# Fitting a nanobody to an archaeal nucleotidyl transferase domain

A protein surface that mixes greasy side chains with charges and amides asks two things of a binder. It has to cover the nonpolar atoms, and it has to give the polar groups beside them either a partner or continued access to water. The site here poses that problem across helices, strands and loops of a polymerase nucleotidyl transferase domain-containing protein from a Candidatus Woesearchaeota archaeon.

Target sequence: MKMPTEKENEALLLIFKDFSSDYNANSISKKLNITPRGSLKILNSLYSEKTLVRKKLGKAIFYKVDFEDNYAKKLVETLLIKESKEKTARWLHEFGGLAETAQIVLIYGSTVRNYDKAKDIDLLVIIEKERYKEVKKFIDEKNNISYKPIHPLIMTLSDLEKNLKNKNPAMINAIRESYVLHGHDKMIEVVKNVTSF

Starting nanobody: QVKLQESGGGLVQPGESLTLSCAVSVRGFGFYVMGWYRQAPGKQREMVASIISSGRAEYLDSVKGRFTVSRDNTKNTVKLQMNSLKPEDTAIYYCNARPMSTINGDNYWGQGTQVTVSS

Structure prediction before any mutation:
């Protein structure tokens, strides 16, 4: 079994994070800035390794992550961990204390795109309701020493799934432009639960 | 901190129109359900219209077809266009912001603006 190429990994993560979009060879080629033939080769390779599923809609073939395949889920999890380590190592350390109280922790928005230009740190924290005081105390303490304000959006797992199922544009955009700091397996299950072919 | 400021209320004749506006100071405006509520003397506050960030709106049955809610997610504003006003529309109208999270279910309210439709 051949490990995916860098472009194959990029395509897989794009399809995972932008789960609300219908991706085909042409749209992937535009997003990754590659030829349509290169895009088709990548998508066919991922499909043949059972990391993607596909469905014909009219003349086009659309792709989604194969959430029923354990290798596909583990690959997505590994890629999410790798990108967070590469792009957000400082924040992994700074917010690591949330791992005991939160189910999912994401950093998103302008912080992800360009930290130096961002006015604020946008954090999405998924918890059980009983954990709210602990989580708020942790974030408030971090805010006392932070150079940029930390703005947490705190909700339950049910709140997150409802917002995504209802196609709330703000929530969809936040997931699309995020790095997972904690709860990668739970985040994959959320995307599985709100993704349909 | 969420701050809401309504404007546009006033005294009008039956059949006339008013536009209410709400300026909202909040981070993450797109994560709030915005709404207009009204309260007439001696009555409970009732939802008149609500609108999510996609633009999908819901209305009180008695105002459907006459009132239109809209929001501008870049300017953080909410508007209520009220056409064909009737005396029974007389009330204080409140702008409301409700987070899409159930954990901190804080509703935020403006001070209200009076709408009076003469009989």
């Amino acid at each position: 079994m051949k490990m995916p190429t860098e472009k194959e990994n990029e395509a897989l993560l794009l399809i995972f994070k932008d789960f609300s979009s219908d991706y085909n060879a042409n749209s992937i080629s535009k997003k990754l800035n590659i030829t349509p033939r290169g895009s088709l080769k990548i998508l066919n390779s991922l499909y043949s390794e059972k990391t993607l599923v596909r469905k014909k809609l009219g003349k086009a073939i659309f792709y989604k992550v194969d959430f029923e395949d354990n290798y596909a889920k583990k690959l997505v999890e590994t890629l999410l961990i790798k990108e967070s380590k590469e792009k957000t190592a400082r924040w992994l350390h700074e917010f690591g204390g949330l791992a005991e109280t939160a189910q999912i922790v994401l950093i998103y928005g302008s912080t992800v795109r360009n930290y130096d230009k961002a006015k604020d740190i946008d954090l999405l924290v998924i918890i059980e309701k009983e954990r709210y005081k602990e989580v708020k105390k942790f974030i408030d303490e971090k805010n006392n020493i932070s150079y940029k304000p930390i703005h947490p959006l705190i909700m339950t797992l049910s709140d997150l799934e409802k917002n995504l199922k209802n196609k709330n544009p703000a929530m969809i955009n936040a997931i699309r432009e995020s790095y997972v700091l904690h709860g990668h397996d739970k985040m994959i299950e959320v995307v599985k639960n709100v993704t349909s072919f | 901190q969420v701050k809401l400021q309504e404007s546009g209320g006033g005294l009008v004749q039956p059949g006339e129109s008013l536009t209410l506006s709400c300026a909202v100071s909040v981070r993450g405006f797109g994560f709030y359900v915005m709404g207009w509520y009204r309260q007439a003397p001696g009555k409970q506050r009732e939802m008149v219209a609500s609108i999510i960030s996609s633009g999908r709106a819901e209305y009180l049955d008695s105002v459907k077809g006459r009132f239109t809610v809209s929001r501008d997610n870049t300017k953080n504003t909410v508007k209520l266009q009220m056409n064909s006003l009737k005396p029974e529309d007389t009330a204080i109208y409140y702008c409301n912001a409700r987070p899409m999270s159930t954990i901190n279910g804080d509703n935020y309210w403006g001070q209200g603006t009076q709408v009076t439709v003469s009989s």

Residues are numbered sequentially along each chain, without an antibody numbering scheme. All structures here are computed, and every effect on binding is a prediction drawn from them, with nothing measured.

The starting nanobody uses all three of its binding loops. In CDR1, Arg27 forms salt bridges with target Asp120 and Asp122, while Phe31 rests on a nonpolar patch. CDR2 meets the target loop around Asn168, and CDR3 lies across target Met155 and its neighbors. Each candidate makes one or more swaps in the parent, meaning the best design so far.

1. The CDR3 swap p.Asn104Ser brings a predicted gain. Asn104 lies against target Tyr132, and the shorter serine keeps that contact while also settling against target Ile154. Next door, binder Ile103 gives up its own contact with Tyr132. A smaller polar residue may let this end of the loop sit closer to the target strand. This candidate becomes the parent.

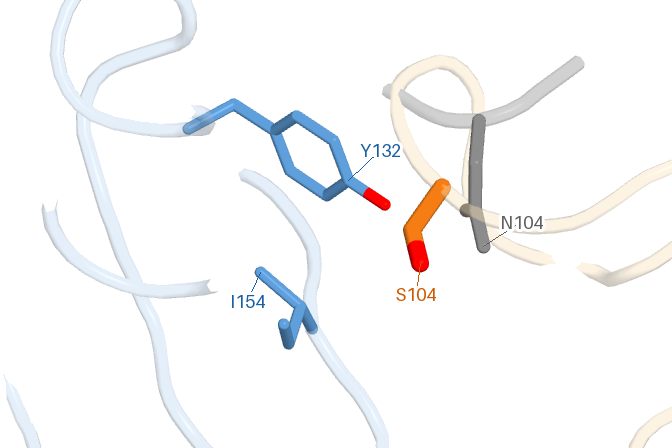
The p.Asn104Ser swap, with the old side chain in gray, the new one in orange, and target Tyr132 and Ile154 in blue. Here and below, any dashes link polar atoms that lie close in one sampled model; a bond that most other predictions lack is treated as absent in the text.

2. With p.Ile52Val in CDR2, the predicted effect is neutral. Isoleucine leans on target Asn166, whereas valine, one carbon smaller, makes no lasting contact with the target. That contact seems to be worth little, and the parent stays as it is.

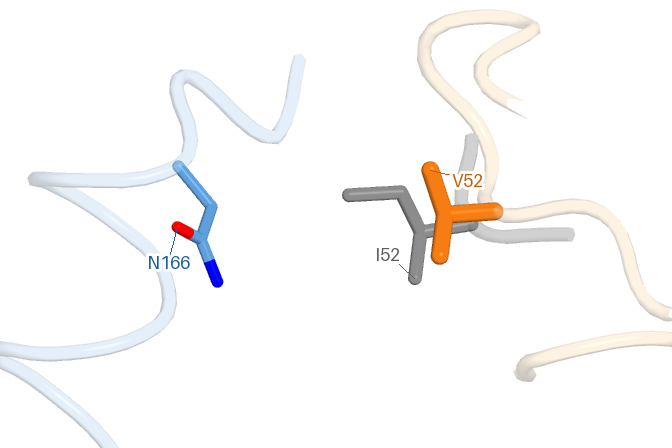
The p.Ile52Val swap beside target Asn166.

3. Also in CDR2, p.Ser53Leu gives a predicted loss. The serine hydrogen-bonds to target Asn168, and leucine trades that bond for packing against target Asn168, Pro169 and Ala170. Touching more of the target does not help here, perhaps because a bulky side chain crowds the loop. Ser53 stays.

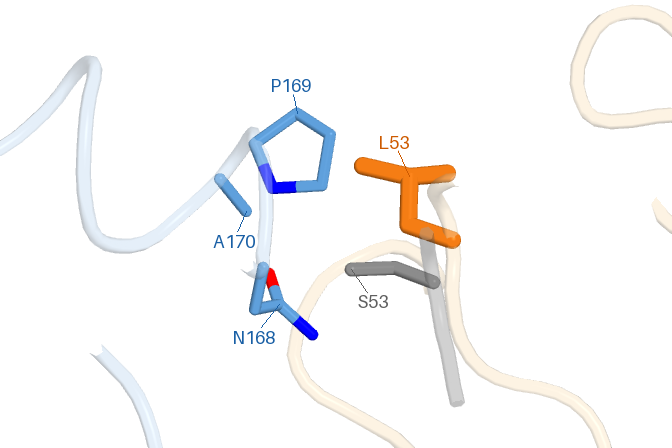
The p.Ser53Leu swap with target Asn168, Pro169 and Ala170.

4. The predicted effect of p.Met100Val, in CDR3, is positive. In the parent, methionine stretches across target Met155, Asn163, Asn168 and Met171, while valine touches only Asn163. The contacts alone do not explain the gain. One possibility is that a compact, beta-branched residue steadies the loop and has less freedom to lose on binding. Val100 is carried forward.

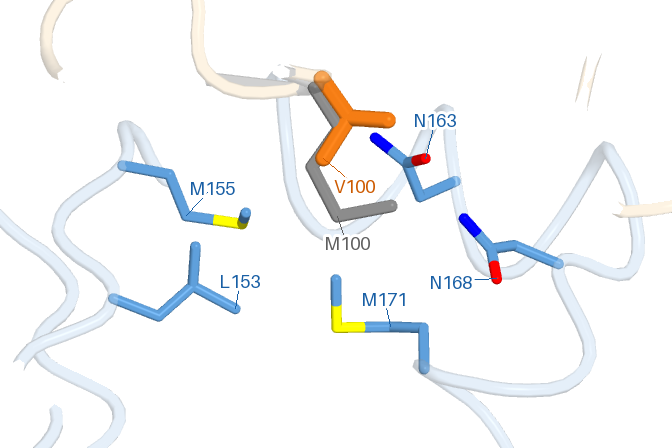
The p.Met100Val swap among target Leu153, Met155, Asn163, Asn168 and Met171.

5. Changing CDR1 and CDR3 together, p.Phe31Val/p.Thr102Asn produces a large predicted loss. The Phe31 ring covers target Tyr108, Leu153, Ala170 and Met171, of which valine reaches only Leu153. Thr102 hydrogen-bonds to target Asp159 through both backbone and side chain, but asparagine finds no stable partner. Binder Ser101 also switches its hydrogen bond from the backbone of target Ile154 to Asp159, and binder Ser104 leaves Ile154. A hydrophobic contact and a polar network suffer at once, so neither swap can be blamed alone. Both are dropped.

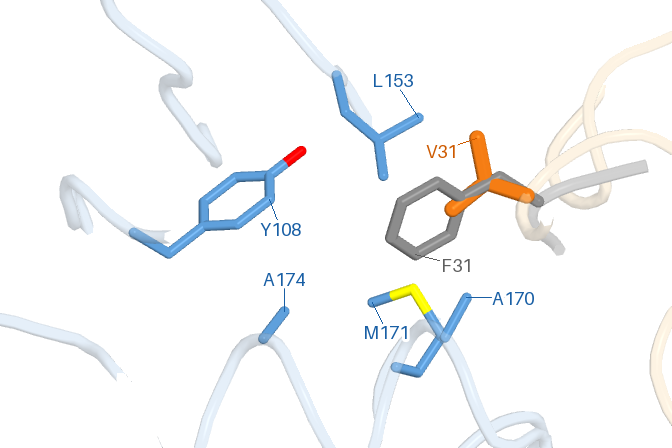
The p.Phe31Val swap with target Tyr108, Leu153, Ala170, Met171 and Ala174.

6. The CDR2 pair p.Ile52Leu/p.Ser53Ala yields a predicted gain. Leucine rests on target Asn166, as isoleucine does in the parent. Alanine gives up the serine's hydrogen bond and only grazes target Asn168 and Pro169, so that bond appears dispensable. A surface hydroxyl can often bond just as well to water, and a methyl group may fit more easily here. The gain belongs to the pair, however, and both swaps enter the parent.

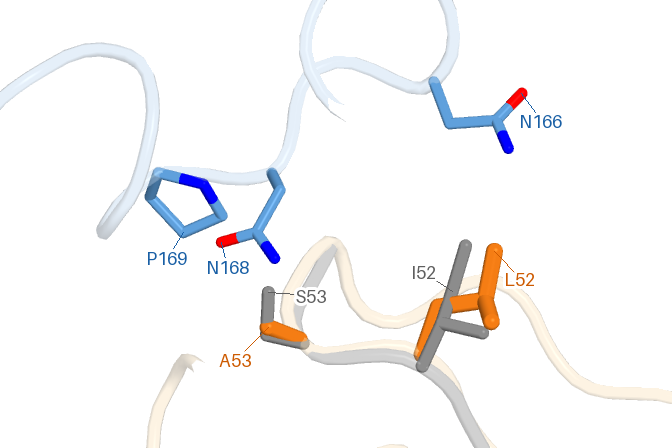
The p.Ile52Leu/p.Ser53Ala swaps near target Asn166, Asn168 and Pro169.

7. For p.Ser101Arg in CDR3, the predicted effect is strongly negative. Serine hydrogen-bonds to the backbone of target Ile154 and sits against Met155. Arginine instead lies along target Asp159 and Lys162, bringing its positive charge close to the lysine's. Its backbone gains a hydrogen bond to target Asn163, but binder Thr102 loses its bonds to Asp159. Charge repulsion and a disturbed loop probably both contribute, and the parent keeps serine.

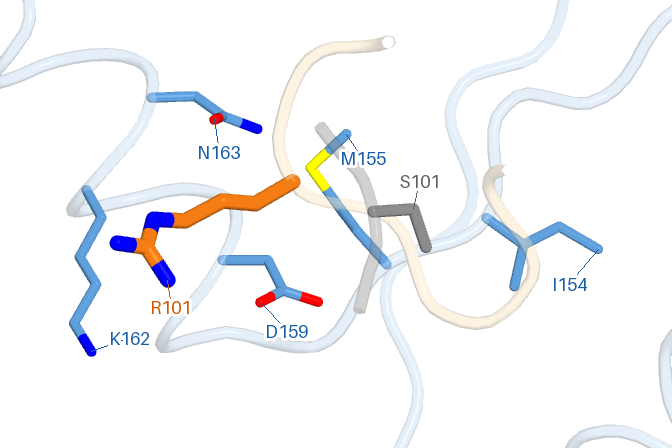
The p.Ser101Arg swap with target Ile154, Met155, Asp159, Lys162 and Asn163.

8. Back in CDR2, p.Ala53Leu causes a large predicted loss. Alanine just brushes target Asn168 and Pro169, whereas leucine presses against them. This time there is no side-chain hydrogen bond to lose, which strengthens the inference from candidate 3 that bulk itself is the trouble. Ala53 remains.

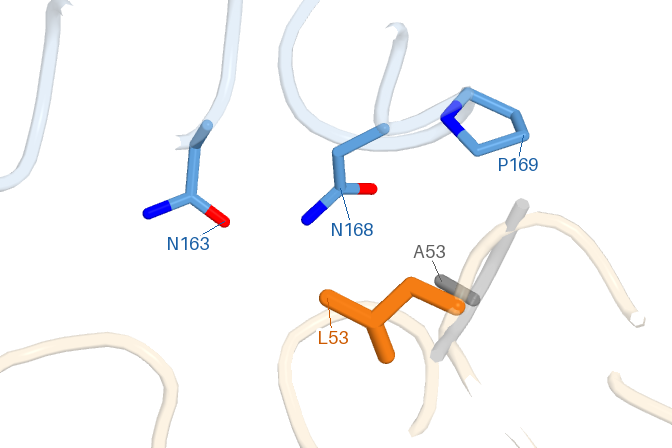
The p.Ala53Leu swap beside target Asn163, Asn168 and Pro169.

9. Combining CDR1 and CDR2 swaps, p.Gly30Tyr/p.Arg56Ile has a negative predicted effect. Tyrosine preserves the glycine's backbone hydrogen bond to target Asn168 and adds packing on Pro169 and Ala170, while binder Arg27 gains a hydrogen bond to target His151. Position 56 only skims target Asn166 with either side chain. These contacts do not account for the loss, which could come from either swap, and neither is kept.

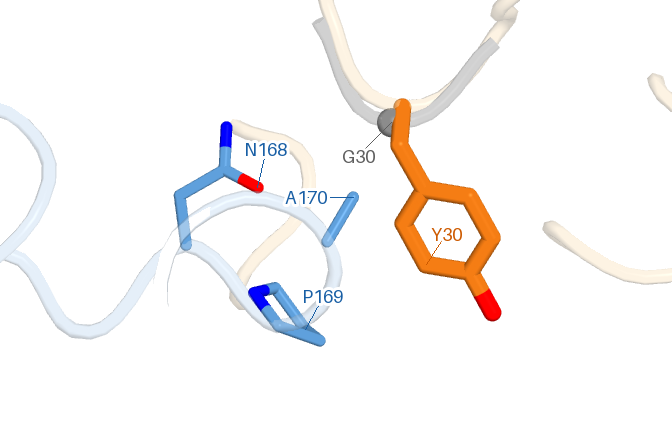
The p.Gly30Tyr swap with target Asn168, Pro169 and Ala170.

10. The swap p.Leu52Gln leaves predicted binding about level. Leucine lies against target Asn166, and the polar glutamine makes only glancing contact with it. Together with the earlier valine, this suggests that binder position 52 is tolerant and contributes little through that contact. The parent retains leucine.

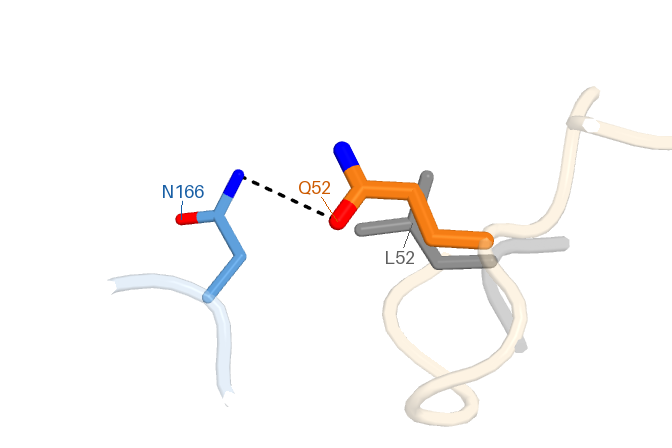
The p.Leu52Gln swap next to target Asn166.

11. In CDR1, p.Gly30Ser comes with a predicted loss. Both residues make the backbone hydrogen bond to target Asn168, so the contacts offer no explanation. Glycine can adopt backbone angles that are costly for other residues, and the loop may rely on that freedom, which would also fit candidate 9. Gly30 stays.

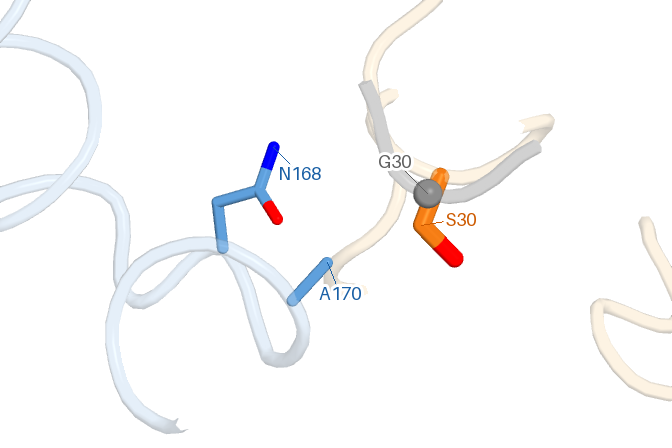
The p.Gly30Ser swap near target Asn168 and Ala170.

12. With p.Phe31Arg/p.Leu52Ile, the predicted loss is large. Arg31 still touches target Leu153 and adds a hydrogen bond to Tyr108, but it loses the ring's contacts with Ala170 and Met171. Position 52 stays against target Asn166. Given the tolerance seen there, the likelier cause is putting a charge on the nonpolar patch under position 31, although this candidate does not isolate it. The parent is unchanged.

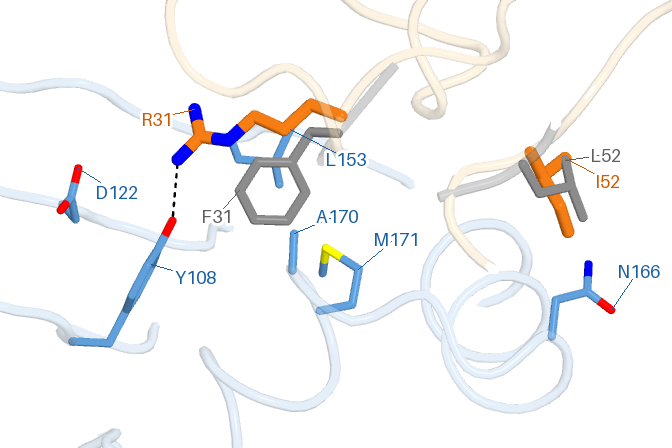
The p.Phe31Arg/p.Leu52Ile swaps with target Tyr108, Asp122, Leu153, Asn166, Ala170 and Met171.

13. The predicted effect of p.Val100Glu in CDR3 is strongly negative. Glutamate touches target Asn163 as valine does, but farther along the loop binder Ser104 comes away from target Tyr132 and Ile154. A carboxylate with no salt-bridge partner, close to the target's methionines, may be costly enough to shift the loop. Valine is retained.

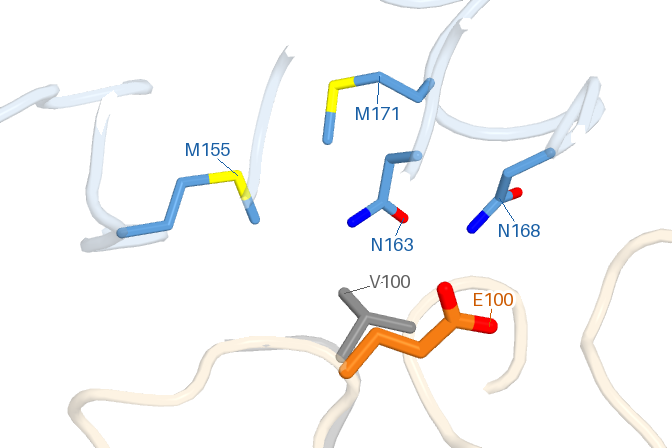
The p.Val100Glu swap among target Met155, Asn163, Asn168 and Met171.

14. The CDR1 and CDR3 pair p.Gly30Asn/p.Ile103Arg leads to a large predicted loss. In the parent, the Gly30 backbone bonds to target Asn168, and Ile103 nestles among target Ile127, Lys129, Ile154, Met155 and Thr156. The candidate cannot be placed reliably on the target, so its new contacts are unknown. Arginine would plausibly suit a largely nonpolar pocket edged by lysine poorly, but replacing Gly30 can carry a cost of its own. Both swaps are set aside.

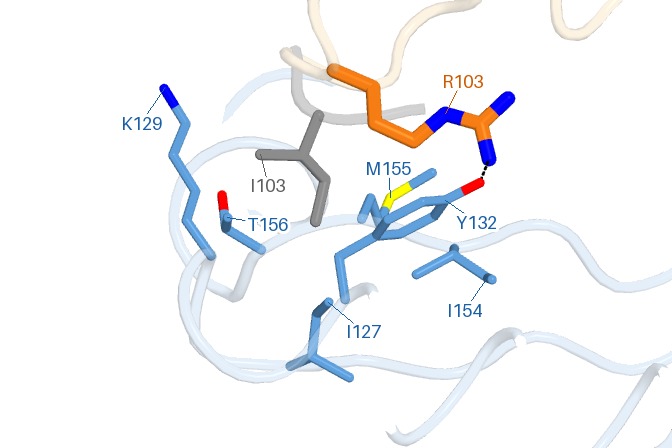
The p.Ile103Arg swap with target Ile127, Lys129, Tyr132, Ile154, Met155 and Thr156.

15. In CDR3, p.Ser101Ile results in a large predicted loss. Isoleucine lies against target Leu153 and Met155 but has no hydroxyl to bond to the Ile154 backbone. Binder Ser104 loses target Tyr132 and Ile154, and binder Leu52 loses target Asn166. Since charged and nonpolar replacements both fare badly, the position seems to need serine's small size, its hydrogen bond, or both. The parent stands.

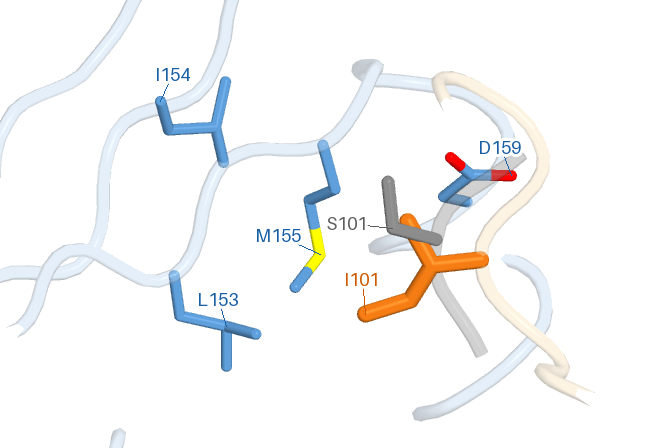
The p.Ser101Ile swap beside target Leu153, Ile154, Met155 and Asp159.

The best design overall is candidate 6, which carries p.Ile52Leu/p.Ser53Ala/p.Met100Val/p.Asn104Ser. It shows a large predicted gain over the starting nanobody, and its interface is modeled with confidence.

Final sequence: QVKLQESGGGLVQPGESLTLSCAVSVRGFGFYVMGWYRQAPGKQREMVASILASGRAEYLDSVKGRFTVSRDNTKNTVKLQMNSLKPEDTAIYYCNARPVSTISGDNYWGQGTQVTVSS

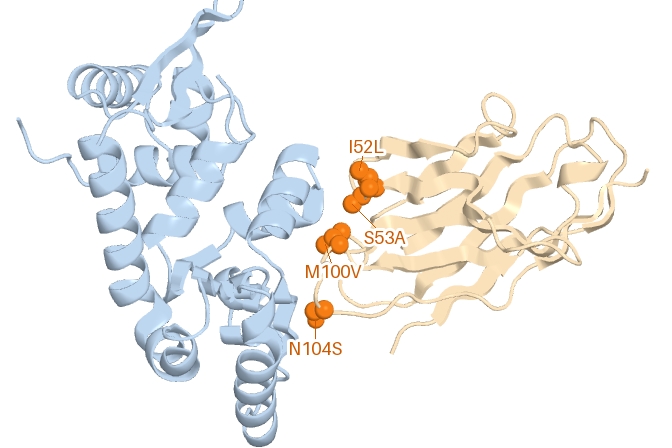
The whole final complex, with the target in pale blue, the binder in pale orange, and side chains that differ from the start as orange spheres.

The predictions favor a binder whose CDR3 carries much of the interface with compact side chains. Val100 sits on target Asn163, Ser101 bonds to the target's Ile154 backbone, and Thr102 bonds to target Asp159. Ile103 supplies a nonpolar side chain for the pocket around target Ile127 and Met155, and a small Ser104 fits against target Tyr132 and Ile154.

In CDR1, the favored design keeps glycine at 30, an aromatic ring at 31 over target Leu153, Ala170 and Met171, and a positive Arg27 facing target Asp120 and Asp122. Some of this support is indirect, since Arg27 is never varied, and Phe31, Thr102 and Ile103 change only in paired swaps. In CDR2, position 52 allows some variety, while 53 does best when small.

The predictions argue against bulk at binder positions 53 and 101, a negative charge at 100, replacing Gly30, and probably arginine at 31 or 103. On this surface they favor small residues that preserve the CDR3 hydrogen bonds, flanked by nonpolar side chains where the target is itself nonpolar.